Q: The target is a response regulator transcription factor from Ignavibacteria, possibly a single domain of it: MRSLKILIADDYEPFRIELAEFLKSQEGFEVSAQVRDGLEAIALIPVLRPDIVLMDIGMPRLNGIEAARKIKEEFPHTKIVFVTVHEDVTYKAMAEMLHVDSYVCKSSLKQDLPKVLSEIKAGLLTNAD

The starting minibinder is: MSEEEYLERYRRRQRRFRPVQERFNRAFLIALRAAERGLVSEEAVYEFFLGMLHVIQRLMRAA

A model of the two together, with the target as the first chain:
Amino acid sequence: MRSLKILIADDYEPFRIELAEFLKSQEGFEVSAQVRDGLEAIALIPVLRPDIVLMDIGMPRLNGIEAARKIKEEFPHTKIVFVTVHEDVTYKAMAEMLHVDSYVCKSSLKQDLPKVLSEIKAGLLTNAD
Amino acid sequence: MSEEEYLERYRRRQRRFRPVQERFNRAFLIALRAAERGLVSEEAVYEFFLGMLHVIQRLMRAA
Repeated sequence: MRSLKILIADDYEPFRIELAEFLKSQEGFEVSAQVRDGLEAIALIPVLRPDIVLMDIGMPRLNGIEAARKIKEEFPHTKIVFVTVHEDVTYKAMAEMLHVDSYVCKSSLKQDLPKVLSEIKAGLLTNAD
Repeated sequence: MSEEEYLERYRRRQRRFRPVQERFNRAFLIALRAAERGLVSEEAVYEFFLGMLHVIQRLMRAA
């Protein structure tokens, strides 16, 4: 079974680098690109064909809410996980309305992200035959 | 800037504007319930949330 490709979209470079390093320890995943806004993320999806986009909400130019909507409309099979500082229930409710696949707070990232990625991996492998 | 400093600056700004955020949150949840009942479109709820996000971000930057 191939590694699942991850695209990281976050405007804060130190966090992007730390997240990419953390993901190296997670078996079955590889980071195919890191971008700093939603427009770059959308432009790269048809080229890189990532399985999962880890996406911040508070990005400049095109924020993660706008990007998630466009991605789900144009690339409905791409899984989106918000990784964000926002803990307010309305952000989670908006993510659900947009059909975002999961929501991870940066404050508990190392505890929660591996579980979320494992669940997505299991679902993708089952559906892909 | 360290991740801890980044998160603490964000939390400090959030505390300052919590009353505005809470008012937007209540209005958003009302709009979401209205959409579930078919009284407004999901598009309207989405646009309301984007407007709220934009306003909050501007207020936080100005502070």

A: Every structure and binding outcome here is computed, not measured.

Q: Does E43→W/V45→L/Y46→W undermine the starting design's predicted binding?

A: Yes, severely. Originally, binder E43 forms a salt bridge with target R69, V45 touches target M97, and Y46 lies against target I65, R69 and L98. The mutant has no reliable docked arrangement. Lost charge pairing and added bulk are plausible causes, but no single substitution can be blamed.

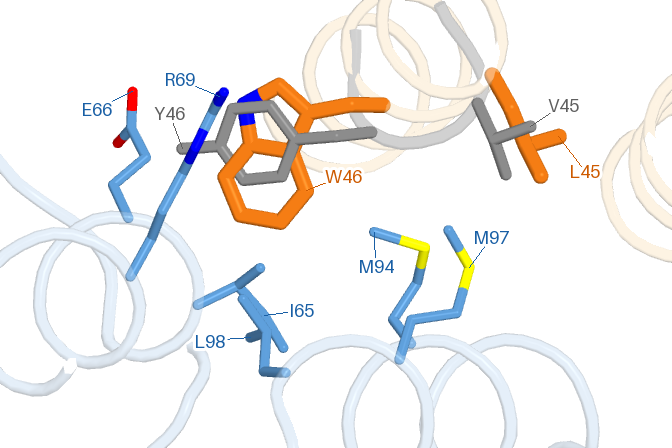
Y46→W and V45→L near target I65, R69 and M97, with old side chains gray, new ones orange and target residues blue. The close-ups each come from a single predicted structure, whose polar contacts are dashed; a bond that most other predictions lack is treated as absent in the text.

Q: Would L32→Y/E42→I/F49→V be expected to bind less well than the running best?

A: Yes, far less well. Binder L32 originally grazes target A93 and M97, E42 touches M97, and F49 nestles among target I65, T90, Y91 and M94. The mutant cannot be placed confidently. Valine may leave that hydrophobic patch underfilled, though its effect is not isolated.

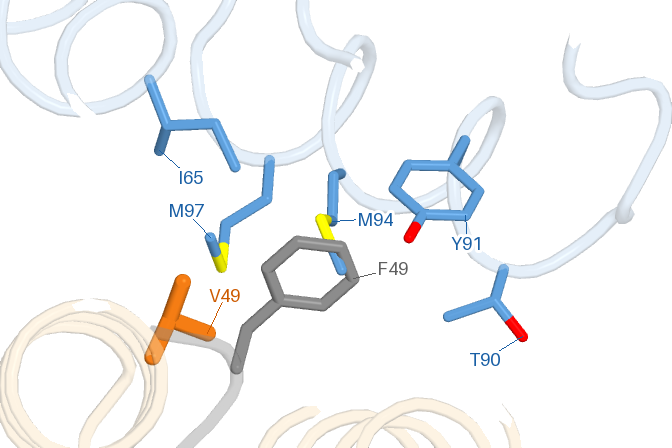
F49→V near target I65, T90, Y91 and M94.

Q: Is E47→D a poorer binder in the model?

A: No, an equivalent one. Neither acid makes lasting contact with the target, so shortening it probably costs little. E47 stays.

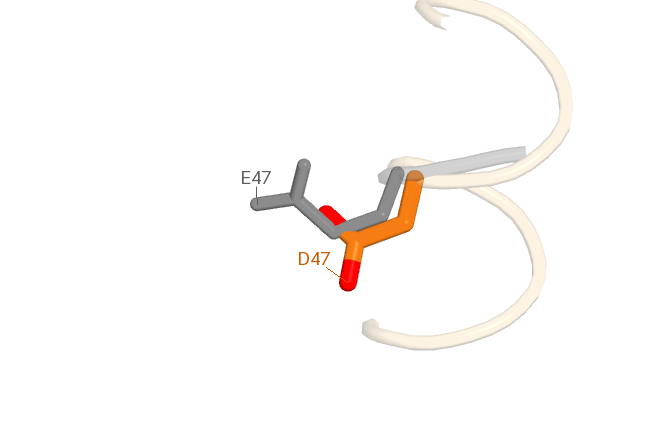
E47→D, with no target residue near enough to draw.

Q: Would E3→N strengthen the predicted grip?

A: Yes, and it joins the running best. In the binder's opening loop, E3 only brushes target K106, whereas N3 rests against target F15 and E18. Shedding a negative charge may ease the approach to E18.

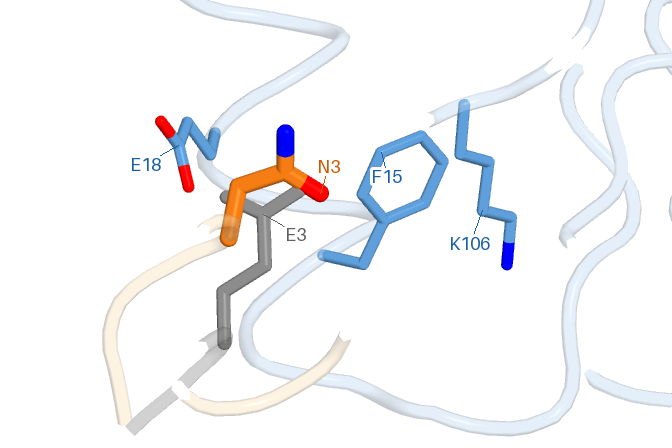
E3→N with target F15, E18 and K106.

Q: Does N25→Q/Y46→S/L53→Y undermine the running best's predicted binding?

A: Yes, badly. In the binder's first helix, N25 hydrogen-bonds to target D88 and T90; the longer glutamine merely touches T90. In the second, serine barely reaches the target surface that Y46 covers, and the salt bridge from E43 to target R69 disappears. Y53 keeps leucine's contacts with target I57 and Y91 and adds N63, apparently too little compensation.

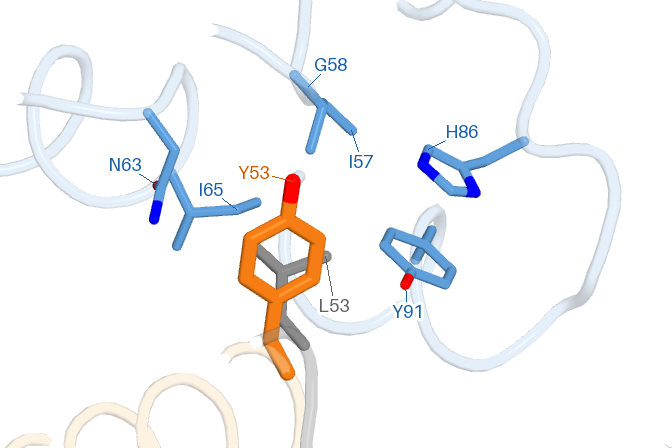
L53→Y near target I57, N63 and Y91.

Q: Would L29→Y be expected to bind less well?

A: No, about as well. Leucine touches target T90; tyrosine adds V89, while binder F28 picks up target A93. The site seems to tolerate a ring without rewarding it, and L29 stays.

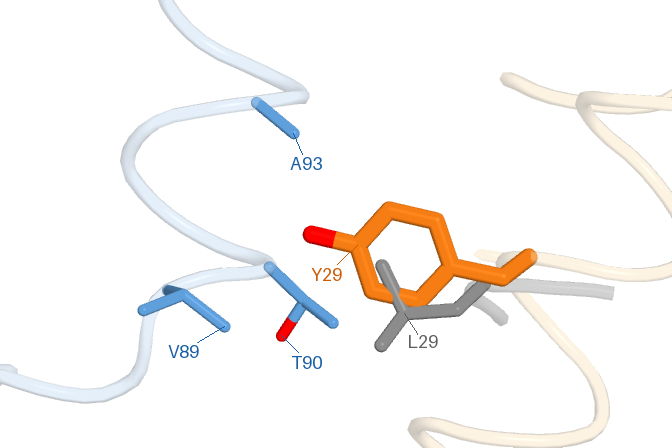
L29→Y beside target V89, T90 and A93.

Q: Is L53→N predicted to be a poorer binder?

A: Yes, poorer. Asparagine keeps contact with target Y91 and hydrogen-bonds to it, but loses target I57, and binder L29 slips off target T90. The new bond probably cannot repay the lost nonpolar packing.

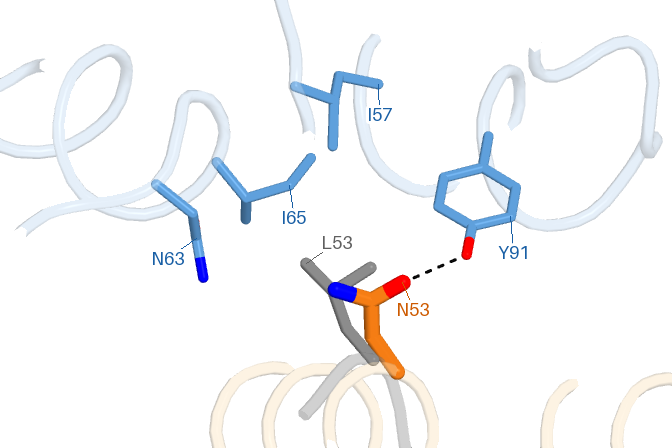
L53→N near target I57 and Y91.

Q: Would F49→Y strengthen the modelled grip?

A: No, it weakens it drastically, leaving no dependable bound structure. The only addition is a hydroxyl on the ring that sits among target I65, T90, Y91 and M94. That suggests a snug site with no room or hydrogen-bond partner for it.

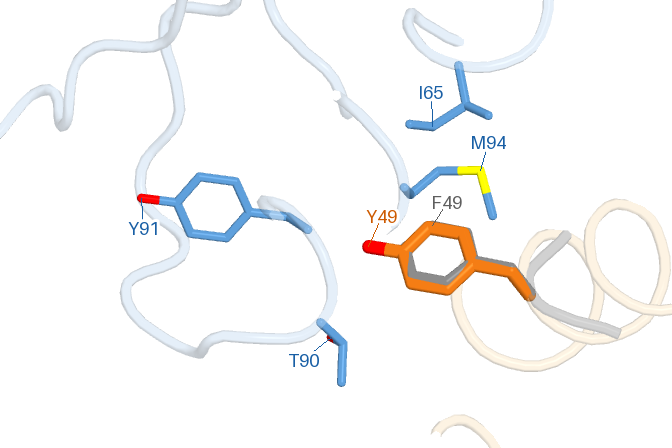
F49→Y among target I65, T90, Y91 and M94.

Q: Does F28→M undermine predicted binding?

A: Yes. From the binder's first helix, phenylalanine spans target T90 and M94, while methionine holds only T90. A broad, rigid ring likely covers this helical surface better than a slim, flexible chain.

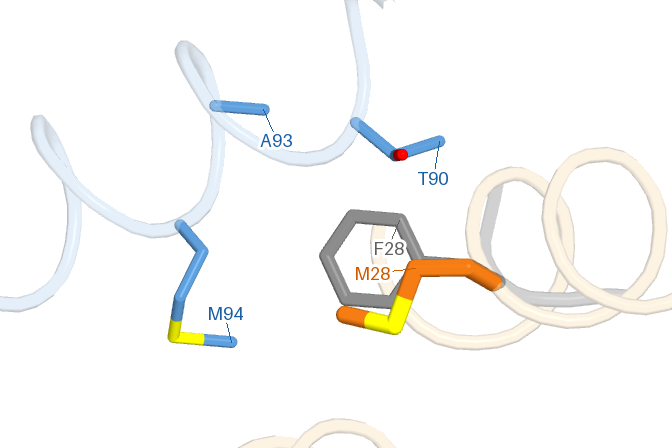
F28→M opposite target T90, A93 and M94.

Q: Would Q57→L be expected to bind less well?

A: No, better, so it is carried forward. Late in the binder's second helix, glutamine skims the target's loop residues I57 and G58; leucine settles against G58. Glycine has no side chain, which may let a nonpolar group lie close to the backbone.

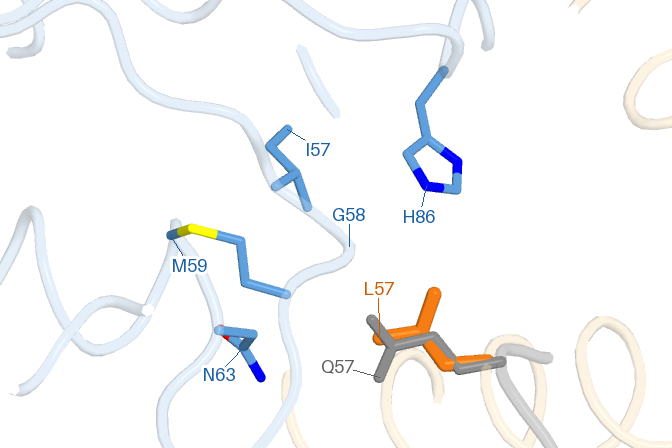
Binder Q57→L near target I57, G58 and H86.

Q: Is Y10→E a poorer binder in the model?

A: No, a better one, and it becomes the running best. Tyrosine touches target V85 and H86, hydrogen-bonding to the latter; glutamate keeps only V85. Elsewhere, however, binder Y6 gains a hydrogen bond to target K106, Q14 gains one to the backbone of target V85, and Q21 meets target Y91. Removing the ring may let the first helix seat better.

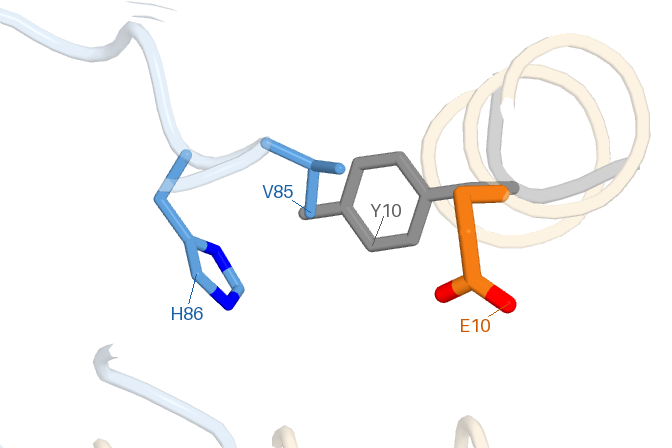
Y10→E beside target V85 and H86.

Q: Would R23→E/F24→I/Y46→F strengthen the predicted grip?

A: Yes, and all three are kept. Binder position 23 stays clear of the target, and I24 just reaches target T90, which F24 does not. F46 retains tyrosine's contacts with target I65, R69, M94 and L98 and adds M97, a largely nonpolar setting. Binder N25 and L29 shift their packing from target T90 to V89, F28 gains target A93, and E43 loses its salt bridge. This mutant alone cannot apportion the credit.

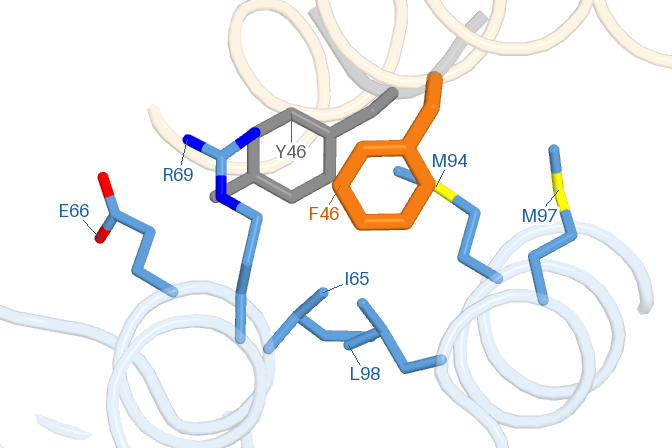
Y46→F among target I65, R69, M94, M97 and L98.

Q: Does E47→D undermine predicted binding in this new background?

A: No, it keeps pace. Binder E47 now forms a salt bridge with target R69, and aspartate does too. Either length seems to serve, and E47 stays.

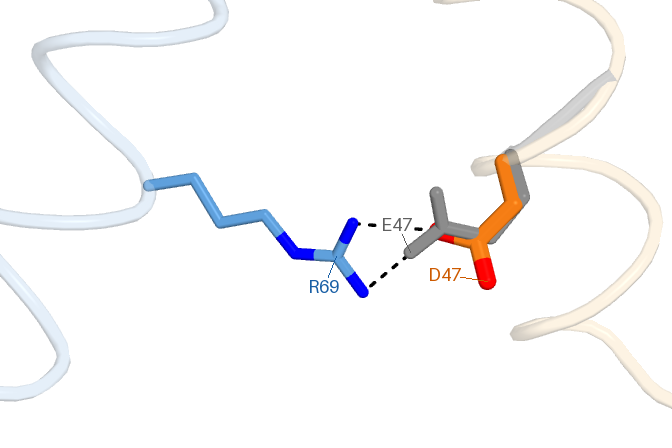
E47→D beside target R69.

Q: Would E22→D be expected to bind less well?

A: No, about as well. Binder E22 has no stable target contact. Aspartate comes near the likewise negative target D88, with no evident penalty, and is not adopted.

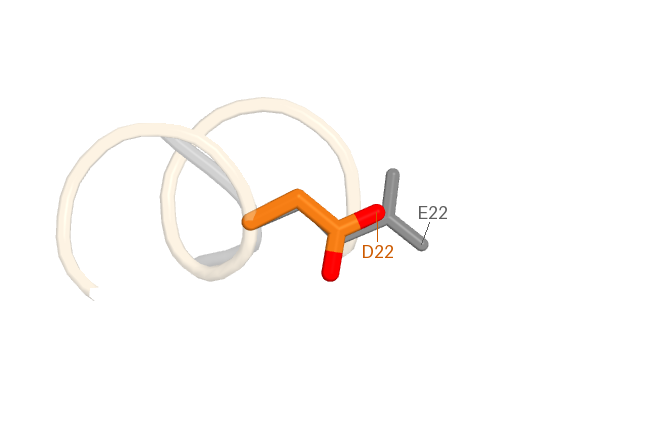
E22→D, with no target residue within drawing range.

Q: Is F46→Y predicted to be a poorer binder?

A: Yes, so F46 stays. Tyrosine keeps target R69, M94 and L98 but loses I65 and M97. Binder L29 and L50 release target V89 and M94 respectively, though binder L57 gains target I57. This reversal isolates position 46 and suggests that a hydroxyl disturbs the ring's hydrophobic fit.

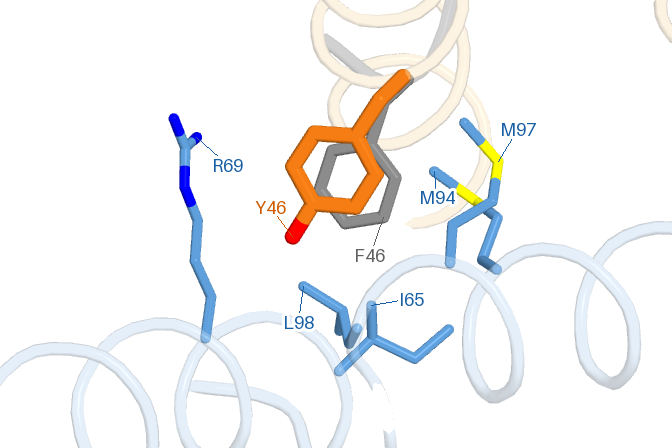
F46→Y near target I65, R69, M94, M97 and L98.

Q: Would Q14→I/V20→K/R58→E strengthen the modelled grip?

A: No, it weakens it sharply, and no trustworthy complex emerges. Isoleucine cannot make binder Q14's side-chain hydrogen bond to the backbone of target V85. Binder V20 and R58 have no regular target contacts, but changing their charges could affect the fold or long-range attraction. The cause remains unresolved.

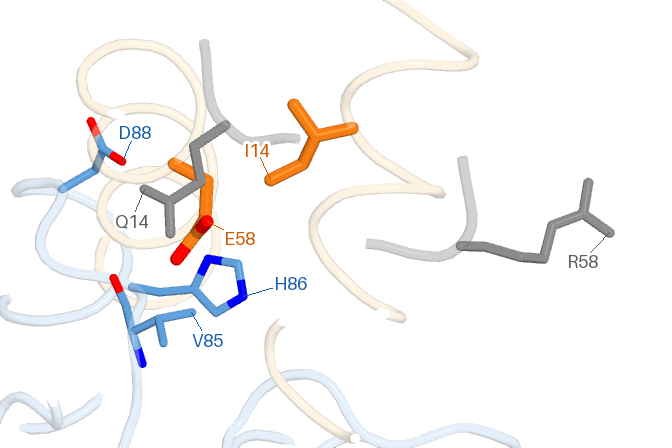
Q14→I and R58→E, overlaid on the earlier design's pose, with target V85, H86 and D88.

Q: Which design is best overall?

A: The one carrying E3→N/Y10→E/R23→E/F24→I/Y46→F/Q57→L. It has a confidently modelled interface and is predicted to bind far better than the starting design: MSNEEYLERERRRQRRFRPVQEEINRAFLIALRAAERGLVSEEAVFEFFLGMLHVILRLMRAA

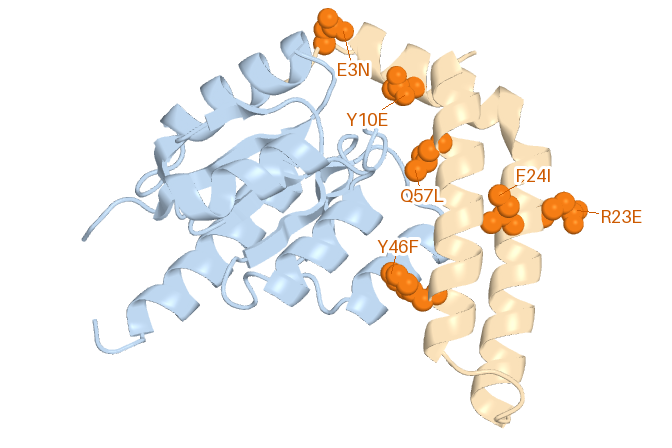
The final complex, with the target pale blue, the binder pale orange and side chains changed from the start as orange spheres.

Q: What does this target want from a binder?

A: The predictions favor nonpolar coverage of the target surface around I65, Y91, M94, M97 and L98. That means phenylalanine at binder positions 28, 46 and 49, with leucines at 50, 53 and 57 extending the contact toward target N63 and H86.

Around this core they favor polar partners. Binder Y6 hydrogen-bonds to target K106, Q14 to the backbone of target V85, Q21 to target Y91, and N25 to target D88 and T90. Binder R18, E47 and R61 pair with target D88, R69 and D11 respectively. Most of these are not tested individually, though either acid serves at 47. Glutamate is preferred to tyrosine at binder position 10, and asparagine to glutamate at 3, although N3's contacts do not persist in the final model.

They disfavor a hydroxyl on the binder's ring at 46 and especially 49, methionine in place of the ring at 28, and a small polar side chain at 53, even one that gains a hydrogen bond.